# A nanobody against an archaeal PAS domain

The surface we are looking at belongs to an archaeal PAS domain-containing protein. A helix with both acidic and nonpolar side chains lies beside a largely hydrophobic stretch of beta sheet, with loops along the edges. Our binder, a nanobody, lies across both.

The target sequence is: MAKQESKTQHEELIKGVYEQLKEVLEESKQAIYIYYDDTHKICNQRFASLLGYKSVEEWSAVNKPFTEAFVNDESQEILVTTYRNAMEDKIGSDIEVSWKKKTGESVRTKVIMVPISHNGELLALHFISKI

The starting nanobody is: AVQLQASGGGFVQPGGSLRLSCAASGFTFSNYVMGWFRQAPGKEREFVSAIIVIVDATYYADSVKGRFTISRDNSKNTVYLQMNSLRAEDTATYYCAARDFSEFKLRGGYDYWGQGTQVTVSS

Predicted starting complex, target first:
């Protein structure tokens, strides 16, 4: 009961965040993803396509640890450290990340990471641009 | 047409308080980032505070953190800057600005600017 309720609350959380940010996700010229945990994340189509995924659903369904799945080794430490600092201090950050595409190719981008709150839960909102 | 109208400036003694307002029109308010900037004579314009309206996420320059509070009233399409514990170095013209999410940047890239309102902190 408690584990199932927590899982359901996280699924409802990500759906609620999507609905709140739907226009931003659909209309931005940037790739965008929102991260709560490795199994509760969403993006716009631009981000899915940037990493070589067919759809938002395909990208979101990847349940591996996020950095193992999507981030090249040289960028894993800076992304994790930036994430930790943003969540602890509620500070937006601007970094560069080398991504691992589904095809195995790499793409390097700018990333603006912004902590946001929804229903008392903290999530990370990311705006992504090619260099 | 996007319009931003800043108001609420004035003269205040050190340690005093003042609230600036920025009324916005001509766009869907919740889809924007609203910011406050300031410029003292002979200095470059500097970032003060911003709010991501849709998620009520707020950001502050280190020099004002803990003293200034940015807030919004969605029903009036207005952002506020509550300035407490004012100091002489806060003397400047304050500008409100807006940007959409088409190409988001953390502290820059604002496309729309209001007229300034003067804040003077002096004994």
């Amino acid at each position: 009961m408690a584990k199932q309720e927590s899982k359901t609350q996280h699924e409802e959380l990500i759906k609620g965040v999507y609905e709140q940010l739907k226009e931003v996700l659909e209309e931005s010229k940037q790739a965008i993803y929102i991260y709560y945990d490795d199994t509760h994340k969403i993006c716009n189509q631009r981000f899915a396509s940037l990493l070589g995924y067919k759809s938002v659903e395909e990208w979101s369904a990847v349940n591996k640890p996020f950095t193992e799945a999507f981030v090249n080794d040289e960028s894993q430490e800076i992304l994790v450290t930036t994430y930790r600092n943003a969540m602890e201090d509620k500070i937006g950050s601007d970094i560069e990340v080398s991504w691992k595409k589904k095809t195995g190719e790499s793409v390097r981008t700018k990333v603006i990471m912004v902590p946001i709150s929804h229903n008392g839960e903290l999530l990370a909102l990311h705006f992504i641009s090619k260099i | 047409a996007v319009q931003l109208q800043a108001s609420g400036g004035g003269f205040v003694q050190p340690g005093g308080s003042l609230r600036l307002s920025c009324a916005a029109s001509g766009f869907t308010f919740s889809n924007y980032v609203m910011g406050w900037f300031r410029q003292a004579p002979g200095k470059e314009r500097e970032f003060v505070s911003a709010i991501i309206v849709i998620v009520d996420a707020t950001y502050y320059a280190d020099s004002v953190k803990g003293r200034f509070t940015i807030s919004r009233d969605n029903s009036k399409n207005t952002v506020y800057l509550q300035m407490n514990s004012l100091r002489a170095e806060d003397t400047a013209t304050y500008y409100c600005a807006a940007r959409d999410f088409s190409e988001f940047k953390l502290r820059g890239g604002y496309d729309y600017w209001g007229q300034g309102t003067q804040v003077t902190v002096s004994s």

Residues are numbered sequentially along each chain, with no antibody numbering scheme. Every structure and outcome here comes from computer prediction, and none has been checked by experiment. Each round mutates the best design so far, which we call the template.

## The sheet and the neighbouring helix

We begin with the binder's leucine 106 to serine, in CDR3, and computed binding drops sharply. Leu106 rests against the target's Gly92, Ser93 and Ile112, whereas the serine variant cannot be placed reliably. A small hydroxyl side chain is probably a poor cover for this patch.

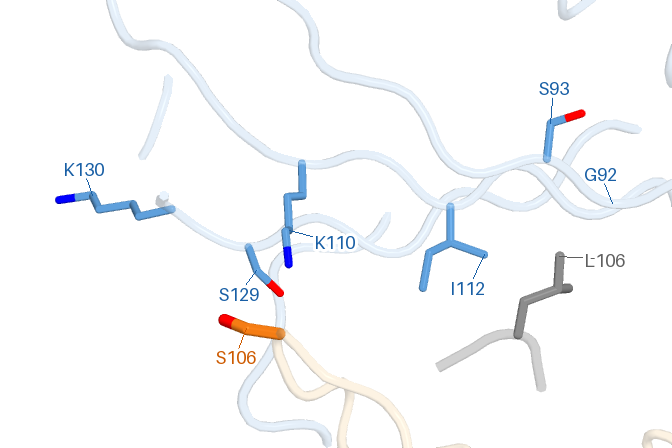
Leucine 106 to serine, overlaid on the template's pose, with the old side chain gray, the new one orange, and target residues including Gly92, Ser93 and Ile112 blue. Dashes in these pictures mark polar contacts in a single prediction; a bond that most other predictions lack is treated as absent in the text.

Round two pairs alanine 57 to threonine with phenylalanine 104 to tyrosine. Predicted affinity is much lower. Ala57 only grazes target Pro115, but Phe104 sits among the target's Ile112, Val114 and Phe127 while its backbone hydrogen bonds to Gln30. The variant has no dependable pose. Burying a hydroxyl there may be costly, though we cannot separate the mutations.

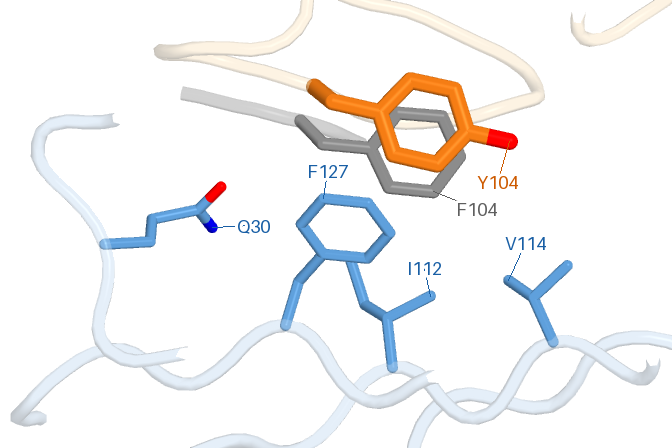
Phenylalanine 104 to tyrosine, overlaid on the template's pose, with target Gln30, Ile112, Val114 and Phe127.

Next come asparagine 31 to lysine and threonine 58 to serine, and computed binding goes up. In CDR1, Asn31 hydrogen bonds to Glu23 of the target helix; Lys31 lies against that glutamate and forms a salt bridge. Ser58 brushes target Lys90, where Thr58 has no consistent contact. Charge pairing is a plausible reason, but neither mutation is tested alone. Both enter the template.

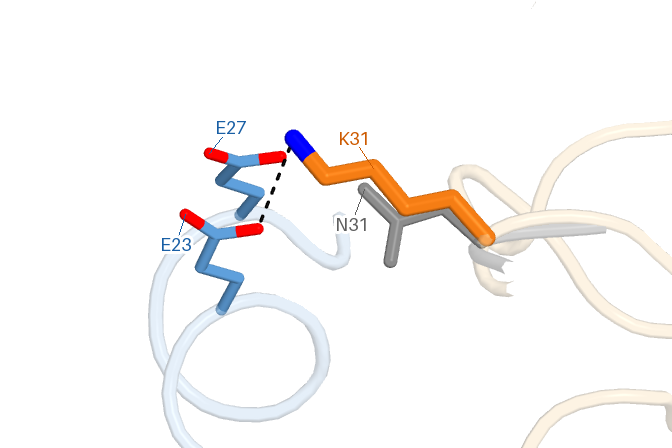
Asparagine 31 to lysine, with target Glu23 and Glu27.

With lysine 31 to aspartate and phenylalanine 101 to asparagine, the nanobody is far less likely to bind, by the model. Aspartate puts a negative charge where lysine pairs with target Glu23, and asparagine removes a ring that covers target Val24 and Phe127. Either could explain why no convincing complex emerges.

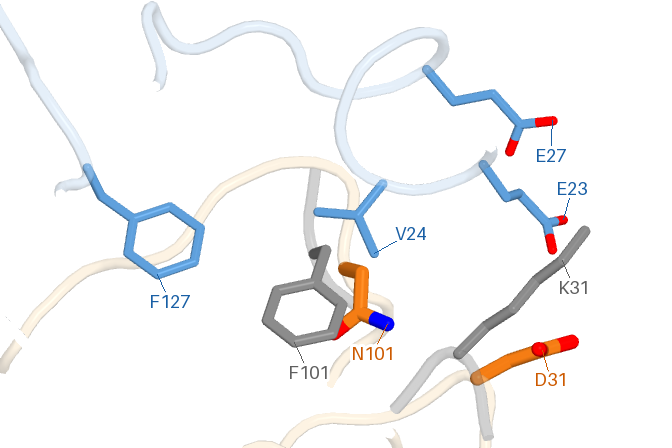
Lysine 31 to aspartate and phenylalanine 101 to asparagine, with target Glu23, Val24, Glu27 and Phe127.

## The loop after the helix and the face of the sheet

Round five combines serine 58 to aspartate with serine 102 to aspartate, and the predicted effect is negative. Position 58 still only skims target Lys90. Asp102 gains a salt bridge to target Lys29, but the backbone-to-backbone hydrogen bond that Ser102 makes with that residue disappears. The main-chain fit may be worth more than an added charge pair.

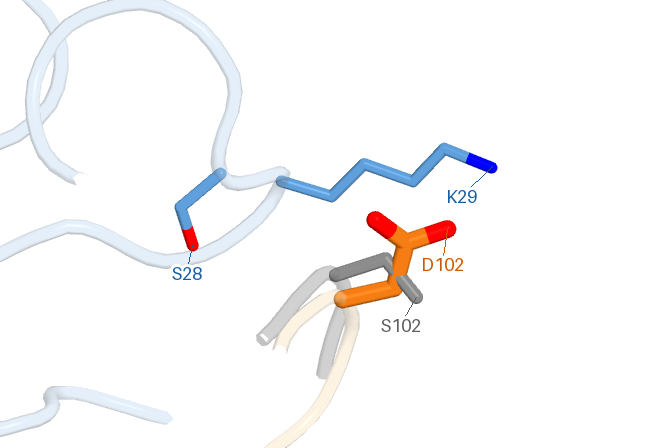
Serine 102 to aspartate, with target Ser28 and Lys29.

Now take isoleucine 52 to tyrosine, in CDR2. Computed binding falls steeply. Ile52 leans on Val114 in the target's sheet, and with tyrosine the model cannot settle on an arrangement. The longer, hydroxyl-tipped ring may simply not fit.

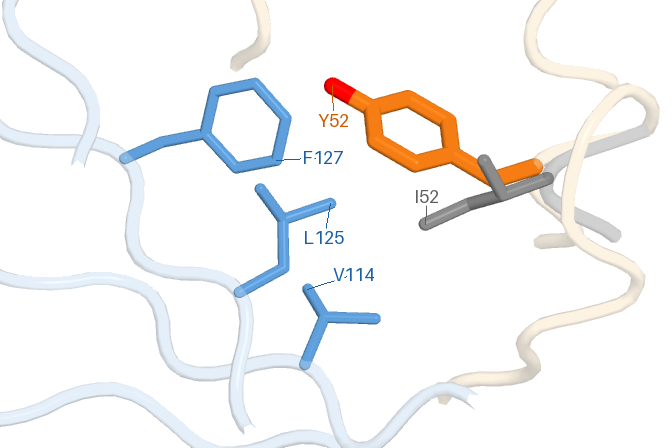
Isoleucine 52 to tyrosine, with target Val114, Leu125 and Phe127.

Changing glutamate 103 to serine along with leucine 106 to lysine lowers predicted affinity. In the template, Glu103 lies along target Gln30, and Leu106 meets target Ser93 and Ile112. The variant's placement is uncertain, and disturbing either contact could account for the loss.

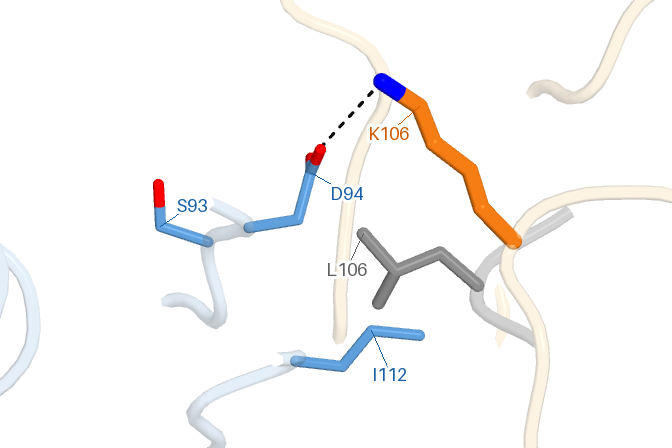
Leucine 106 to lysine, with target Ser93, Asp94 and Ile112.

Round eight makes leucine 106 to lysine alone, and the predicted effect is strongly negative. Again there is no reliable pose. Together with the serine result, this suggests that target Ile112 needs a nonpolar partner here. The contacts do not explain why the preceding double mutant suffers less.

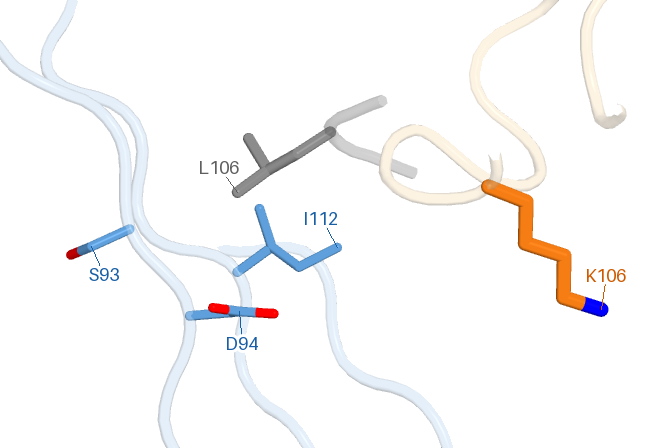
Leucine 106 to lysine, overlaid on the template's pose, with target Ser93, Asp94 and Ile112.

Then we have isoleucine 52 to valine with phenylalanine 104 to lysine. Computed binding goes down a long way. Valine shortens the side chain that reaches target Val114, while lysine puts a charge where the ring meets target Ile112 and Phe127. That charge looks the likelier problem, but the mutations come together and the resulting structure is too uncertain to read.

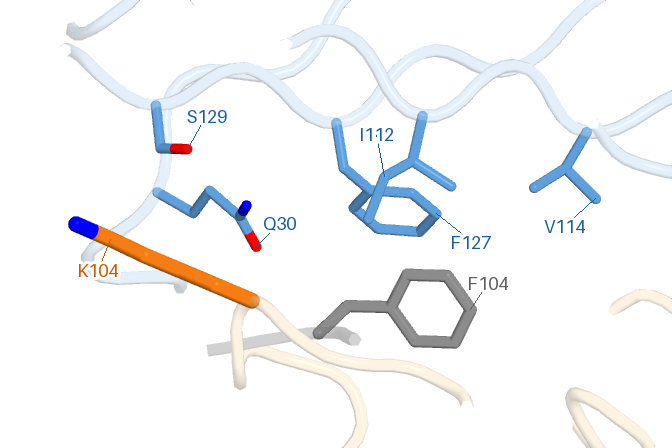
Phenylalanine 104 to lysine, with target Gln30, Ile112, Val114 and Phe127.

On its own, glutamate 103 to threonine leaves the design less likely to bind, by the model. Glu103 rests against target Gln30, and the threonine variant has no well-defined position on the target. Perhaps a short, branched side chain cannot make the same reach. The template remains the one from round three.

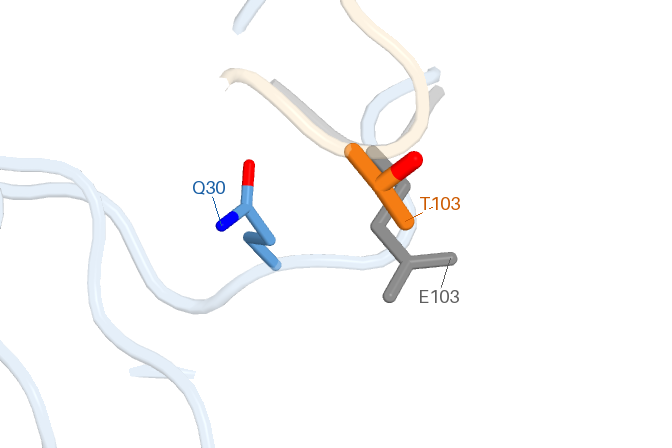
Glutamate 103 to threonine, with target Gln30.

## CDR3 and CDR2 across the helix and sheet

Round eleven brings arginine 99 to threonine and lysine 105 to serine. Predicted affinity is much higher, and both join the template. Locally, little changes: position 99 has no consistent target contact, and position 105 only brushes target Ile112, before and after.

Elsewhere, the binder's Lys31 gains a salt bridge to target Glu27, Val55 reaches target Leu125, and Ile54 trades target Gln20 for Val24, while Phe101 leaves target Phe127. Removing long, positive side chains may let the loops settle differently, though we cannot say which mutation matters more.

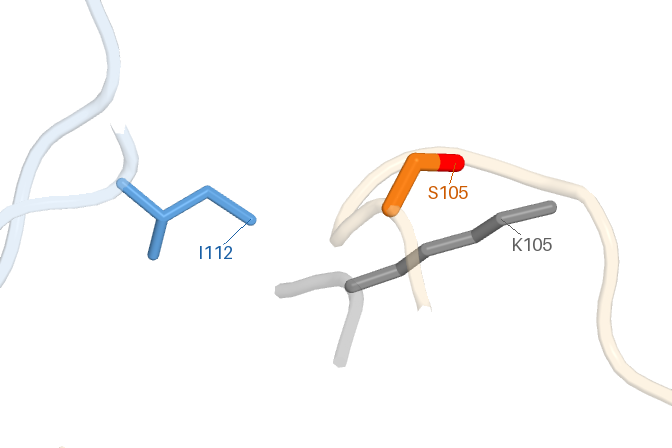
Lysine 105 to serine, with target Ile112.

Valine 33 to isoleucine, together with phenylalanine 101 to leucine, sends computed binding sharply down. Position 33 makes no lasting contact either way. Leu101 keeps target Val24, and adds Phe127 and a backbone hydrogen bond to Ser28, so the local contacts do not explain the drop. However, Val55 loses target Leu125 and Glu103 loses target Gln30, which suggests a wider shift in fit.

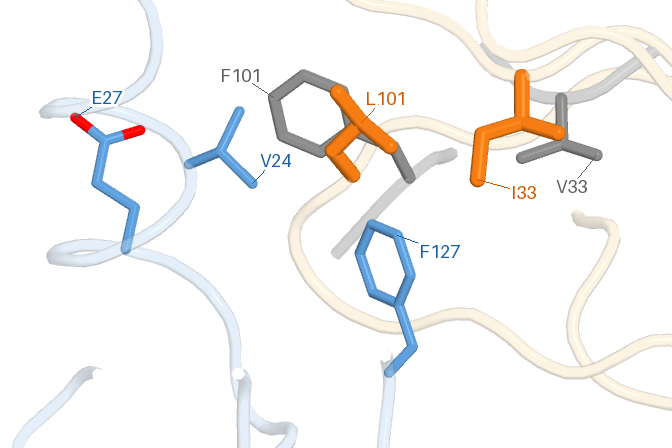
Phenylalanine 101 to leucine and valine 33 to isoleucine, with target Val24, Glu27 and Phe127.

For tyrosine 59 to histidine plus glutamate 103 to leucine, predicted affinity is far lower. Tyr59 spans the target's Gly92, Ser93, Ile112 and Val114 and hydrogen bonds to the backbone of its Met113; histidine retains only Gly92 and Ser93. Leu103 hardly reaches target Lys29 and Gln30, which glutamate lies against. Ile54 regains target Gln20, but Ser58 loses its backbone bond to target Gly92, and Val55 and Tyr60 lose target Leu125 and Ile91. Either mutation could drive this rearrangement.

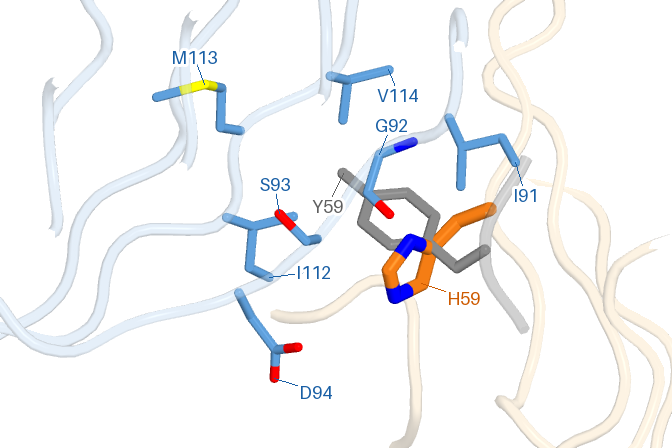
Tyrosine 59 to histidine, with target Gly92, Ser93, Ile112, Met113 and Val114.

Round fourteen tries serine 102 to threonine with phenylalanine 104 to tyrosine, and the predicted effect is large and negative. Thr102 keeps the backbone bond to target Lys29 but loses the one to Ser28. Tyr104 gives up target Ile112 and Phe127 and only grazes Gln30, and the bridge from Lys31 to target Glu27 goes too. Both variants carrying Tyr104 fare badly, consistent with an unwelcome hydroxyl, although neither isolates it.

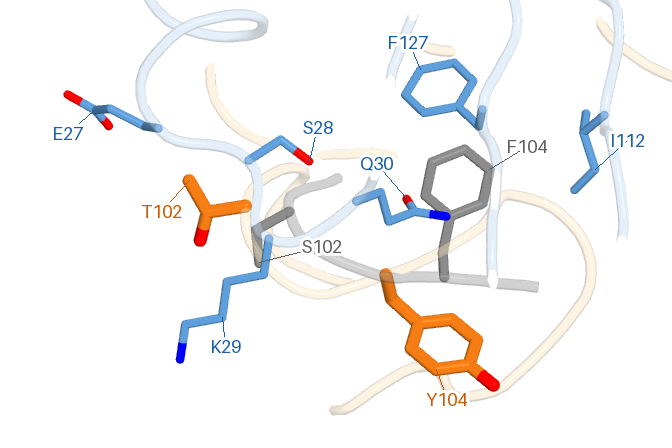
Serine 102 to threonine and phenylalanine 104 to tyrosine, with target Ser28, Lys29, Gln30, Ile112 and Phe127.

The single mutation phenylalanine 101 to threonine makes binding much less likely, by the model. The ring covers Val24 on the target helix, which threonine scarcely reaches. Lys31, Val55 and Glu103 also lose their respective target partners Glu27, Leu125 and Gln30. A bulky hydrophobic group here appears to brace contacts in all the binding loops.

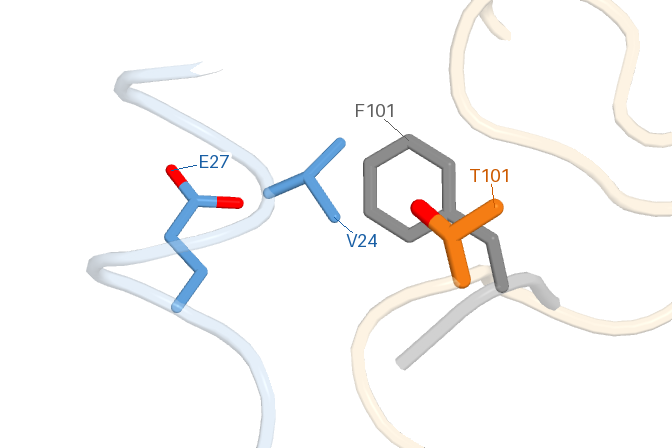
Phenylalanine 101 to threonine, with target Val24 and Glu27.

## The Gly92 loop and the target's helix–sheet junction

With tyrosine 59 to asparagine, computed binding goes up, and the mutation is carried forward. Asn59 gives up tyrosine's broad contact with the sheet and its bond to target Met113. It sits against target Gly92 and hydrogen bonds to that backbone instead. Glycine leaves its main chain accessible, so a short amide may suit this loop better than a large ring.

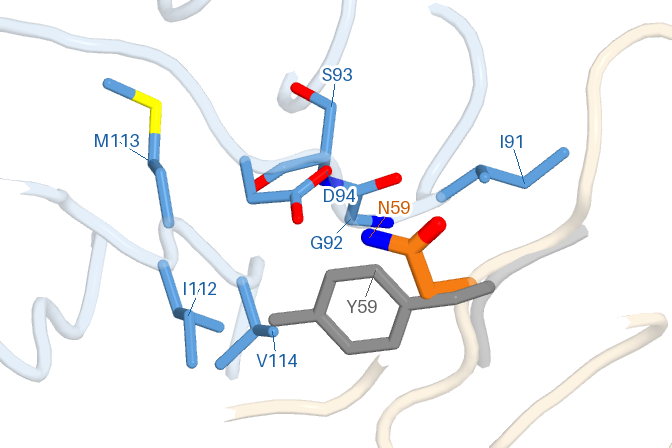
Tyrosine 59 to asparagine, with target Gly92, Ser93, Ile112, Met113 and Val114.

Round seventeen changes valine 55 to alanine and serine 102 to alanine, giving much lower predicted affinity. Val55 nestles among the target's Leu21, Ile116 and Leu125, whereas alanine only skims the latter two. Ala102 preserves the backbone bonds to target Ser28 and Lys29, so lost hydrophobic contact at position 55 is the likelier cause, though unproven. Tyr60, Glu103 and Arg107 also loosen from target Ile91, Gln30 and Asp94.

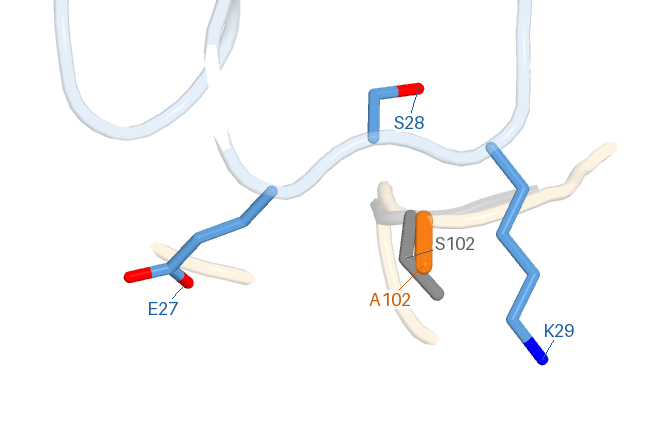
Serine 102 to alanine, with target Glu27, Ser28 and Lys29.

## The whole interface

The best design is the template from round sixteen, with predicted affinity far above the start. It carries Lys31, Ser58, Asn59, Thr99 and Ser105, and its interface is modelled with confidence.

Its sequence is: AVQLQASGGGFVQPGGSLRLSCAASGFTFSKYVMGWFRQAPGKEREFVSAIIVIVDASNYADSVKGRFTISRDNSKNTVYLQMNSLRAEDTATYYCAATDFSEFSLRGGYDYWGQGTQVTVSS

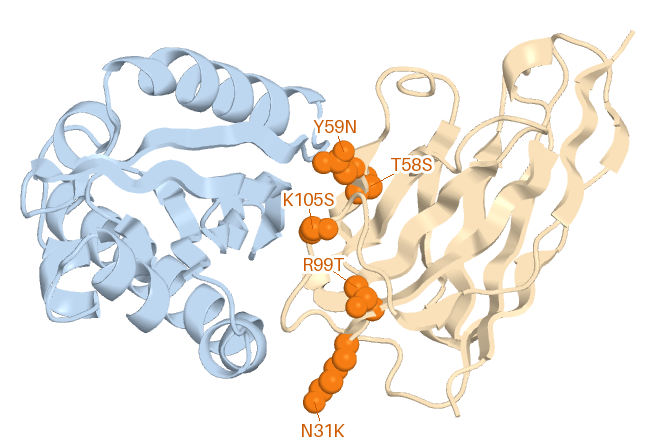
The final complex, with the target pale blue, the binder pale orange, and side chains that differ from the start as orange spheres.

So what does this target want? The predictions favor a hydrophobic centre: Phe104 against target Ile112 and Phe127, Phe101 over target Val24, and aliphatic side chains at binder positions 52, 55 and 106, facing target Val114, Leu125 and Ile112 respectively.

Around that centre, they favor well-placed polar groups: lysine at 31 for the target's Glu23 and Glu27, a short amide at 59 for its Gly92 backbone, and glutamate at 103 along its Gln30. Serine at 102 accommodates backbone bonds to target Ser28 and Lys29, and small, neutral residues at binder positions 99 and 105 are preferred as a pair.

The predictions argue against shrinking the central side chains or giving them charges or hydroxyls. They also counsel caution over any added contact, even a salt bridge, that disturbs the backbone fit.